# Substitutions in a minibinder for methylenetetrahydrofolate reductase

The binder covers a patch of bacterial methylenetetrahydrofolate reductase formed by short helical stretches and nearby loops, where arginines and aspartates lie among exposed hydrophobic side chains. All structures and binding effects here are computed estimates, untested by experiment.

Target sequence: MQPQAHDDATVASAPQSESSPVPYTDDTYACPCTHDHEPTLLSFEVMPPRKPSLEAPFWKTVDSLLGVRPDFMSVTYGAGGKDRSNARSTVHRLVADTPIQPIAHLTCVGNSTDEVVSAVYDYLDSGVRTFLALRGDPPAGENSWEPGPGGVGSATELIHLIRTVEKRRCDAHPGEALRSAFKPLTIAVAAFPAGNPAAGTTPAQEVERLLVKQAAGASFAITQLFWDPDVYASFVERARRAGVTLPIVPGILPATDPARLRRVQDLTGIEVPEHILAALSDRSDQEARYAFGAAFGSRLFHDVIDAGAPGVHLYTFNQARPVLDILALVGVGADPDRFPASPSDTRA

Starting binder, 89 residues: MRLGKKFSLREIAEKLEAAIEEVVEREEEGEYNDDDIEEDVEYLLELIPNALERIPAEYREAWEELEESVEDDDFRRALELAKNLEYPE

Co-folded model of the target and the binder:
């Protein structure tokens, strides 16, 4: 049974003394989900399975994640042509076989305009209404990447391209115009509260970039991961002072595995704080490390919500348990009574 | 995700060997599952193509064999290849 507080929105919390690096299961941070509950947008990021033998475990993971009724599930797009085909296939199946709204990632770097247009048409044909428009990072060893002639070179240009394709489809097809009126196109962009090491930008520069994306018609932003809730809060405060009005959804990665943290640091350039690495290394027992990571993630979740976040985007790395355990600890867990006994039985 | 730092070919080769060695050790000890495979392969397949974009043609075949071994989950072969990678200084 989930530790969801399903009939105790005002559950009294026992006083607790906080000490670091103890578990973050502090009842004073527990959300009284049915008492002062504000709507929380919930989004998971998954990666398409790269080969057929991985499809069954991937879809089992997706089924587990769907149990908490997320608002979105984003699917990464990948750098190579085969990864992009897997991404399209995964998104198509999410639309066809689940009630979820997929967020289709699209990137400029490494793509011709024709490839981007083809992907947009294909996704719109399948029923996708939400995109994450990304420039992408330049190939390693290049300081400046330029699109080919007539190519798309920025997230802003990608936003315009997506909206242009949507408009053309609506103008040509009355059924598409009706669908667009009922489910308006939504375009997310990336935000970088700690700056973007791949671009060599500071947080202040990323606020300016976010303003430009907002002006281009971005609907909301999803942040790159961060480890300190003050990094998120300070970024949002600066963004609001600068005139950013769009929702900024924090992206959170569970800190349950030291090897993953090291790999993610290499991939993102976002340094893992020493106290997190020390806490994990001081715990020789795998279950103790896991418990620390889940508790840390739940506190980070709670702290960004307290800072005014409209919801949370969870990076799963295709593992359901860490993100579901975080949600259970904060009281945003699966409710067995919200779903039929088996989704496949109700869809057959 | 894209690499957040610009790594030299030497750094990439060192990171590949270390990461693959860890995978082989976990696999031999029975601590490895399908979810871990996805994450490890993702990391390796960000590093190898990055190097391939810059590697001179005379070195490329070994790096391509390494990439193929990782894509096939043949991590013992991948480790052997990674230990013997060559690249310009």
């Amino acid at each position: 049974m989930q530790p969801q507080a399903h009939d105790d929105a005002t559950v009294a919390s026992a006083p607790q003394s906080e000490s670091s690096p103890v578990p973050y299961t502090d009842d004073t941070y527990a959300c009284p989900c049915t008492h002062d509950h504000e709507p929380t947008l919930l989004s998971f990021e998954v990666m398409p399975p790269r080969k057929p033998s991985l499809e069954a475990p991937f879809w089992k993971t997706v089924d587990s994640l769907l149990g908490v009724r997320p608002d979105f599930m984003s699917v990464t797009y990948g750098a190579g042509g085969k990864d992009r085909s897997n991404a399209r296939s995964t998104v198509h199946r999410l639309v066809a076989d689940t009630p979820i709204q997929p967020i289709a990632h699209l990137t400029c770097v490494g793509n011709s305009t024709d490839e981007v247009v083809s992907a947009v048409y294909d996704y719109l044909d399948s029923g996708v209404r939400t995109f994450l428009a990304l420039r992408g990072d330049p190939p390693a060893g290049e300081n400046s990447w330029e699109p080919g002639p007539g190519g798309v070179g920025s997230a802003t240009e990608l936003i315009h391209l997506i909206r242009t394709v949507e408009k053309r489809r609506c103008d040509a097809h009355p059924g598409e115009a009706l669908r667009s009126a009922f489910k308006p196109l939504t375009i997310a962009v990336a935000a970088f509260p700690a700056g973007n090491p791949a671009a060599g930008t500071t947080p202040a520069q990323e606020v300016e970039r976010l303003l430009v994306k907002q002006a281009a018609g971005a609907s909301f932003a999803i942040t790159q991961l961060f480890w300190d809730p003050d990094v998120y809060a300070s970024f949002v405060e600066r963004a609001r002072r600068a005139g950013v009005t769009l929702p900024i959804v924090p992206g959170i990665l569970p800190a349950t595995d030291p090897a993953r943290l090291r790999r993610v640091q290499d991939l993102t350039g976002i340094e893992v704080p020493e106290h997190i690495l020390a806490a994990l290394s001081d715990r020789s027992d795998q279950e103790a490390r896991y418990a620390f990571g889940a508790a840390f993630g739940s506190r980070l979740f709670h702290d960004v919500i307290d800072a005014g976040a409209p919801g949370v985007h969870l990076y799963t790395f295709n593992q359901a348990r860490p993100v579901l355990d975080i949600l259970a600890l904060v009281g945003v867990g699966a409710d067995p009574d919200r779903f039929p006994a088996s989704p496949s039985d109700t869809r057959a | 995700m894209r690499l957040g730092k610009k790594f030299s070919l030497r750094e990439i080769a060192e990171k590949l060997e270390a990461a693959i060695e860890e995978v082989v050790e976990r696999e031999e000890e029975g601590e490895y599952n399908d979810d871990d495979i996805e994450e490890d392969v993702e990391y390796l397949l960000e590093l190898i193509p990055n190097a391939l974009e810059r590697i001179p043609a005379e070195y490329r075949e070994a790096w391509e064999e390494l990439e193929e071994s990782v894509e096939d989950d043949d991590f013992r072969r991948a480790l052997e290849l990674a230990k013997n990678l060559e690249y310009p200084e």

The binder meets this surface mainly through its second helix and N-terminal loop. Each step alters the baseline, the best design so far.

## Step 1: p.Lys6Arg

Is predicted binding preserved in the p.Lys6Arg variant? Preserved and improved. In the binder's N-terminal loop, lysine only grazes target Gly141 and Glu142. As the binder shifts, arginine rests against target Pro197 and hydrogen-bonds to the backbone of Asp266 and Leu267. Its guanidinium group suits backbone carbonyls, which may outweigh the lost hydrogen bond from binder Gly4. Arg6 joins the baseline.

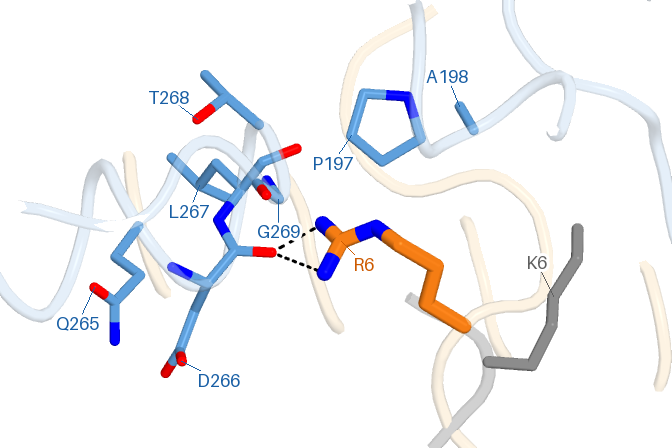
The p.Lys6Arg site, with the old side chain gray, the new one orange, and target residues including Pro197, Asp266 and Leu267 blue. Here and below, any dashes link polar atoms that lie close in one sampled model; the text follows the consensus of the predictions, so the two can differ.

## Step 2: p.Leu3Arg

Does p.Leu3Arg weaken or strengthen the modelled association? It weakens it. Arginine still touches target Asp137 and Leu267, but leucine's backbone hydrogen bond to Asp137 disappears. Binder Arg6 also trades its step 1 contacts for a bond to target Pro138, suggesting that leucine helps position the loop. Leu3 stays.

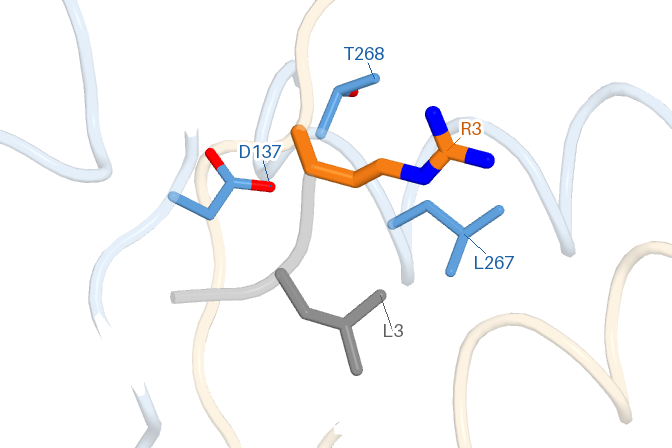
The p.Leu3Arg site near target Asp137 and Leu267, with the old binder laid onto the new pose.

## Step 3: p.Glu71Asp

How does p.Glu71Asp stack up against the baseline on predicted binding? Roughly level. This third-helix position keeps its backbone hydrogen bond to target Arg50 and adds salt bridges to Arg50 and Lys82. Packing lost at binder Lys15 and Glu53 may offset them. Glu71 stays.

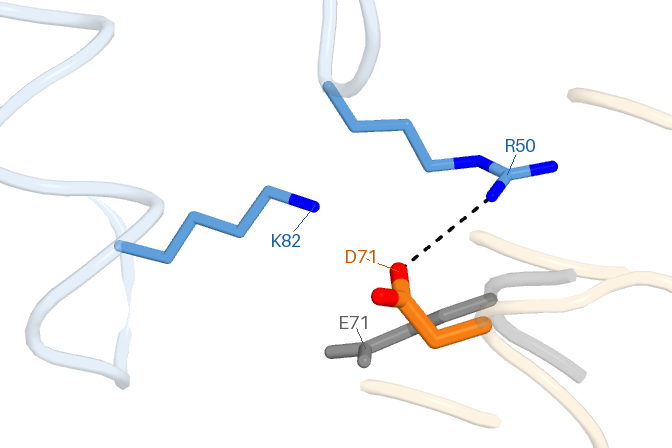
The p.Glu71Asp site with target Arg50 and Lys82.

## Step 4: p.Asp35Ile and p.Glu39Phe

Do p.Asp35Ile and p.Glu39Phe together compromise predicted binding? No, they improve it. Both lie in the second helix. Aspartate touches target Gln319, while isoleucine reaches Asn318 too. Glu39 forms salt bridges with target Arg260 and Arg263 and a hydrogen bond to Gln319; phenylalanine instead lies against both arginines and Val264, keeping contact with Phe317.

Covering nonpolar surface, including the arginines' hydrocarbon stems, plausibly repays the lost charge pairs, though neither substitution can be credited alone. Both carry forward.

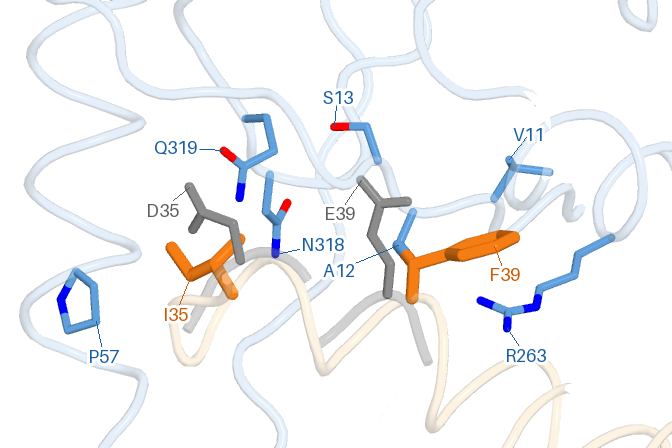
The p.Asp35Ile and p.Glu39Phe sites with target Pro57, Arg263, Asn318 and Gln319.

## Step 5: p.Ala62Gly

Is modelled binding preserved with p.Ala62Gly? Yes, essentially. Neither residue at this third-helix position makes lasting contact with the target, so the missing methyl group probably matters little there. The baseline keeps Ala62.

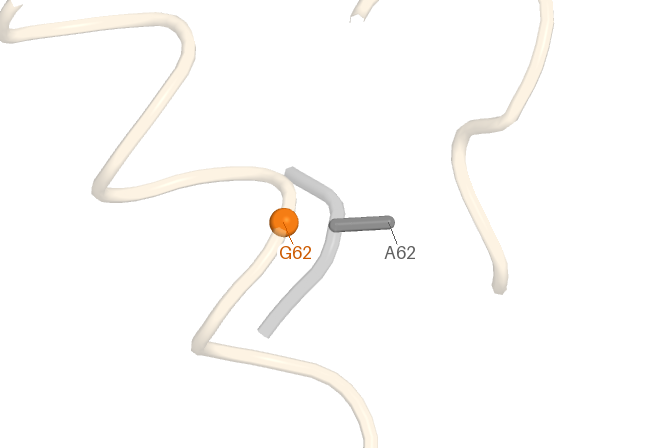
The p.Ala62Gly site, with no target residue close enough to draw.

## Step 6: p.Arg2Glu

Does p.Arg2Glu weaken or strengthen the predicted association? It does neither. Arginine lies against target Asp137 and hydrogen-bonds to it through the backbone, whereas glutamate merely brushes Asn143. Tolerance of a charge reversal suggests that this loop contact contributes little. Arg2 remains.

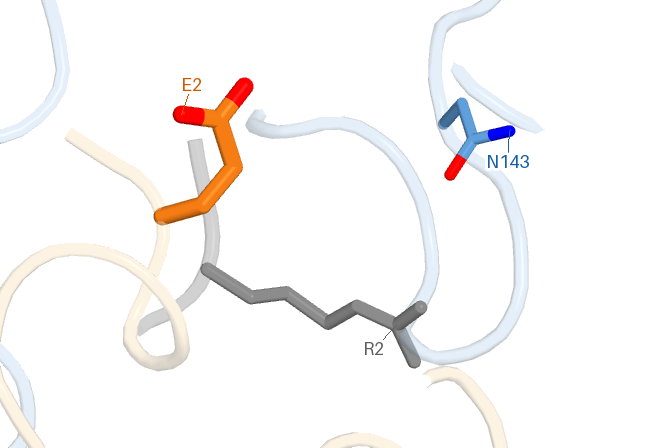
The p.Arg2Glu site near target Asn143, with the old binder laid onto the new pose.

## Step 7: p.Phe39Leu

Where does p.Phe39Leu stand against the baseline in the predictions? About level. Leucine gives up target Arg263 but still meets Arg260, Val264 and Phe317, so an aromatic ring appears unnecessary. Binder Arg6 loses its bond to target Asp266, while binder Asp36 gains one to Arg260. Phe39 stays.

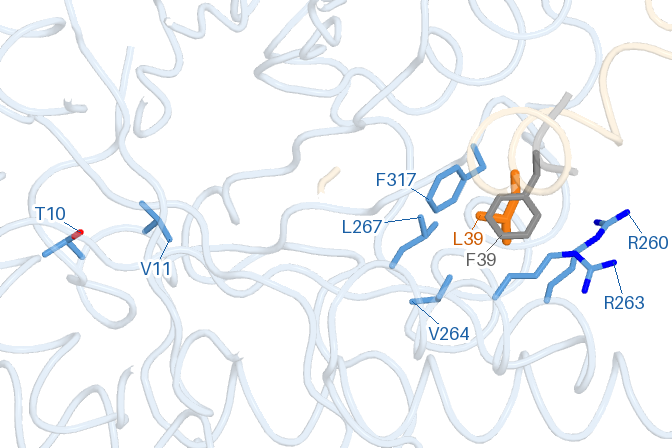
The p.Phe39Leu site with target Arg260, Arg263, Val264 and Phe317.

## Step 8: p.Glu53Asp

Does p.Glu53Asp compromise computed binding? No, it matches the baseline. The shorter acid, in the second helix, loses target Pro139 but still touches Ala140 and hydrogen-bonds to its backbone. The extra reach seems dispensable. Glu53 is retained.

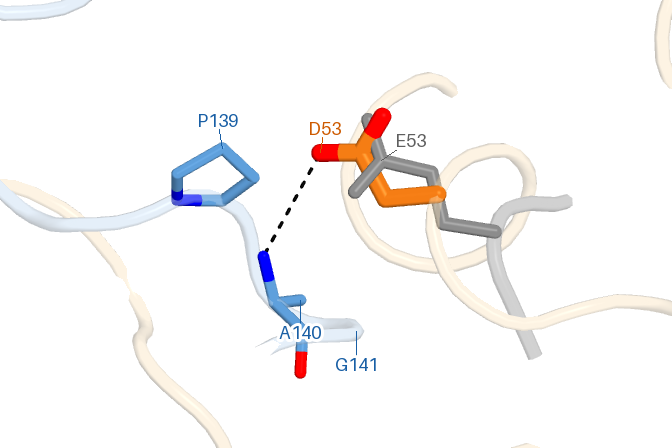
The p.Glu53Asp site beside target Pro139 and Ala140.

## Step 9: p.Ile35His

Is predicted binding preserved with p.Ile35His? Yes, largely unchanged. Isoleucine contacts target Asn318 and Gln319. Histidine leaves Gln319 but stays against Asn318 and hydrogen-bonds to its backbone, apparently an even exchange. Ile35 stays.

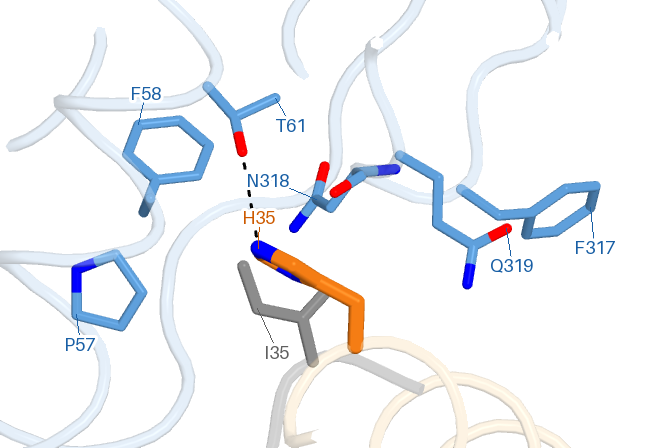
The p.Ile35His site with target Phe58, Asn318 and Gln319.

## Step 10: p.Asn33Gln and p.Val41Leu

Do p.Asn33Gln and p.Val41Leu weaken or strengthen the modelled association? They weaken it greatly. Binder loop position 33 has no stable target contact either way, and second-helix Leu41 touches target Arg50 as valine does. The binder shifts and its Arg6 loses the bond to target Asp266, but step 7 tolerates that loss. The contacts explain neither the drop nor which substitution causes it. Both are discarded.

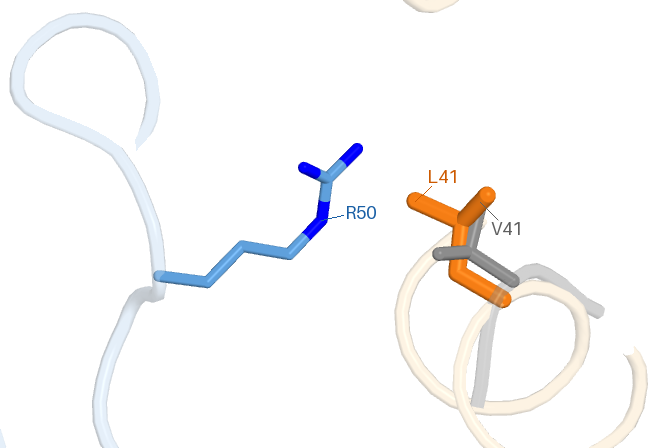
The p.Val41Leu site against target Arg50.

## Step 11: p.Glu38Ala and p.Glu46Asp

How does the variant with p.Glu38Ala and p.Glu46Asp compare on predicted binding? It falls behind. In the second helix, Glu38 lies against target Leu54 and forms a salt bridge with Arg50; alanine only skims Met47 and Arg50. Position 46 touches target Leu267 with either acid. Losing Glu38's charge and reach is the likelier cause, though it is not isolated. Neither is kept.

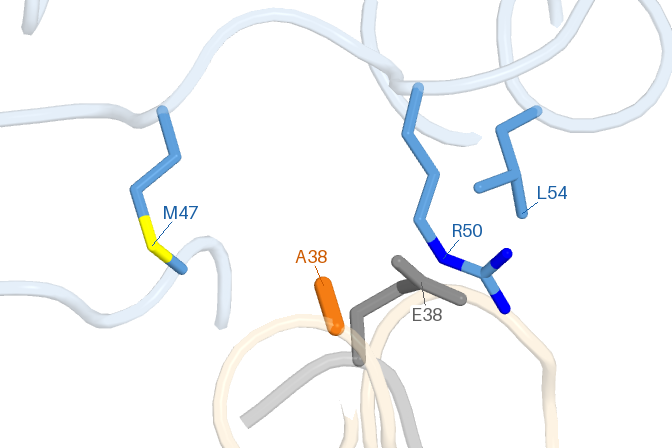
The p.Glu38Ala site with target Met47, Arg50 and Leu54.

## Step 12: p.Arg26Leu

Does p.Arg26Leu compromise modelled binding? No, it holds level. This first-helix position loses its salt bridge to target Asp257, and leucine finds no regular partner. Binder Asp36 and Asp40 gain polar contacts with target Arg260, perhaps compensating. Arg26 remains.

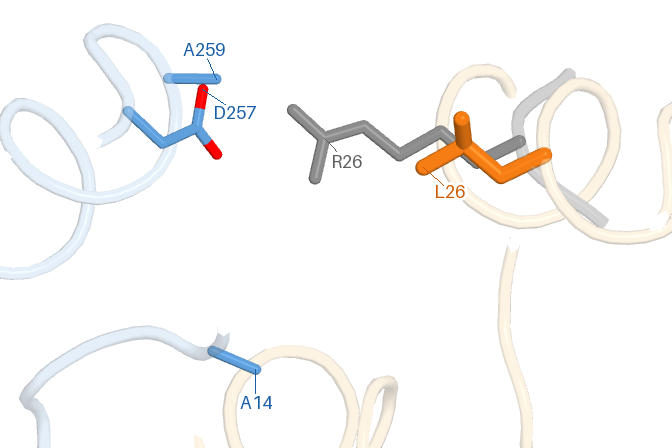
The p.Arg26Leu site near target Asp257 and Ala259.

## Step 13: p.Asp36Glu

Is computed binding preserved with p.Asp36Glu? Yes, in essence. This second-helix residue exchanges a hydrogen bond to target Gln319 for a backbone-mediated one to Arg260. Either arrangement seems adequate, and Asp36 stays.

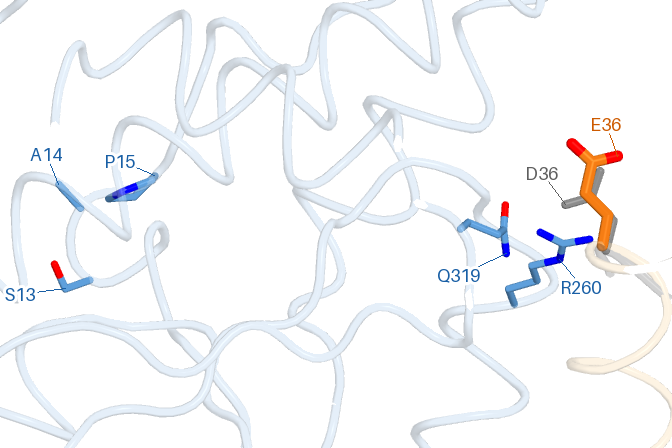
The p.Asp36Glu site with target Arg260 and Gln319.

## Step 14: p.Asp34Pro

Does p.Asp34Pro weaken or strengthen the predicted association? It strengthens it. Aspartate scarcely reaches target Leu54, whereas proline settles against it. The binder shifts, bringing its Ile35 onto target Phe58, although its Phe39 leaves Arg260. Proline fits well at the start of a helix, as here, and may steady the second helix while offering nonpolar surface. Pro34 enters the baseline.

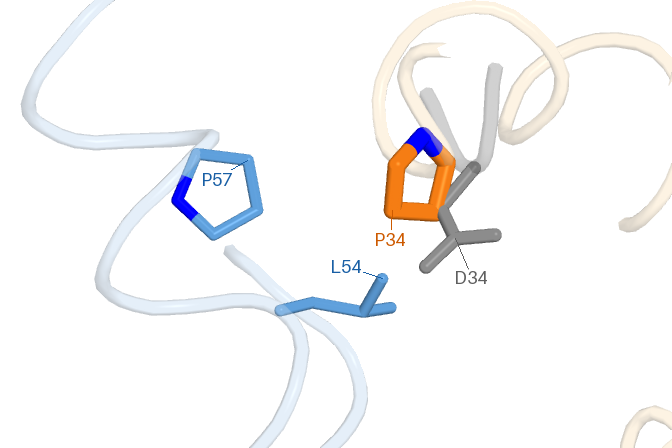
The p.Asp34Pro site with target Leu54 and Pro57.

## Step 15: p.Val41Gln

How does p.Val41Gln fare against the baseline on modelled binding? It trails. Valine rests against target Arg50, while glutamine makes only glancing contact with Lys51. Binder Glu38 loses its salt bridge to Arg50, and binder Ile35 leaves target Phe58. A compact side chain may fit best here, which is also consistent with step 10. Val41 stays.

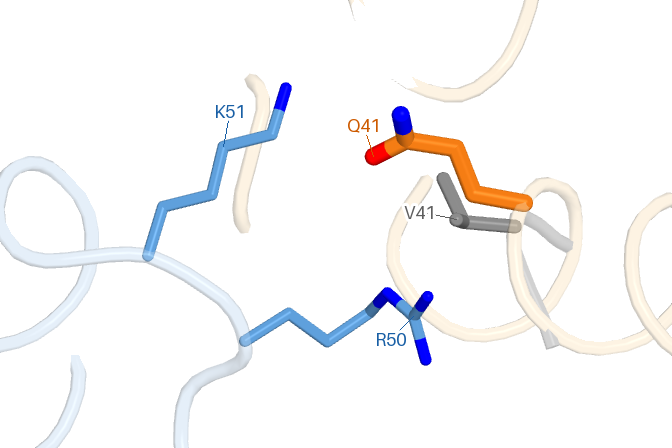
The p.Val41Gln site with target Arg50 and Lys51.

## Step 16: p.Pro34Ile

Does p.Pro34Ile compromise predicted binding? Yes, it does. Isoleucine touches target Leu54 as proline does, but binder Ile35 loses target Phe58 and the contacts around Arg260 rearrange. Hydrophobicity alone therefore seems insufficient, and proline's constrained backbone probably matters. Pro34 stays.

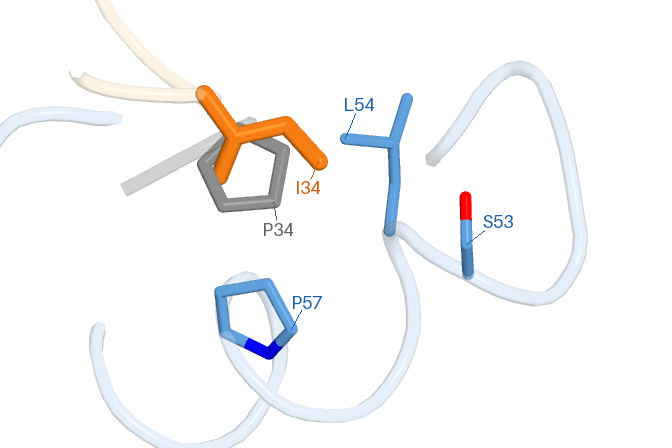
The p.Pro34Ile site with target Ser53, Leu54 and Pro57.

## The resulting design

The best design comes from step 14 and carries p.Lys6Arg, p.Asp34Pro, p.Asp35Ile and p.Glu39Phe. Its predicted binding is far better than the starting binder's, with a confidently modelled interface.

Final binder: MRLGKRFSLREIAEKLEAAIEEVVEREEEGEYNPIDIEFDVEYLLELIPNALERIPAEYREAWEELEESVEDDDFRRALELAKNLEYPE

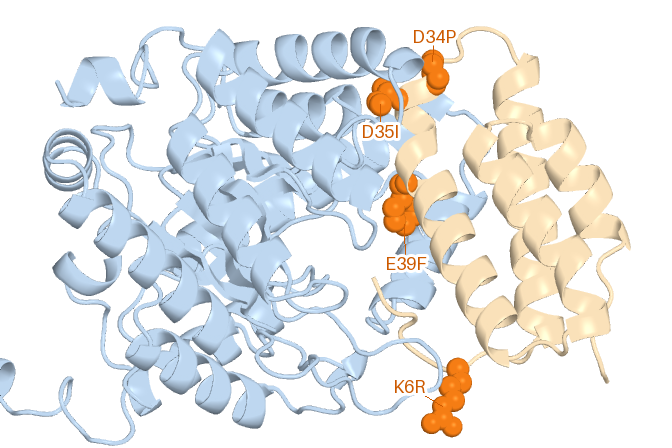
The whole final complex, with the target pale blue, the binder pale orange, and side chains that differ from the start as orange spheres.

## What this target wants from a binder

The predictions favor a second helix that covers the target's nonpolar surface: binder Pro34 against Leu54, Ile35 against Pro57, Phe58 and Asn318, and Phe39 against Val264, Leu267 and Phe317. Histidine serves about equally at 35, as does leucine at 39. Compact Val41 suits the contact with target Arg50.

Polar contacts flank this core, with binder Glu38 pairing with target Arg50. Binder Asp40 pairs with target Arg260 and Arg263, and binder Tyr43 hydrogen-bonds to target Asp266, though neither is varied here. In the N-terminal loop, the predictions favor Leu3 and Arg6, although Arg6's early contacts do not persist in the final model.

They disfavor arginine at binder position 3, isoleucine in place of Pro34, glutamine at 41, and the paired substitutions at 33 and 41 or at 38 and 46. Extra salt bridges, as at position 71, do not by themselves promise stronger predicted binding.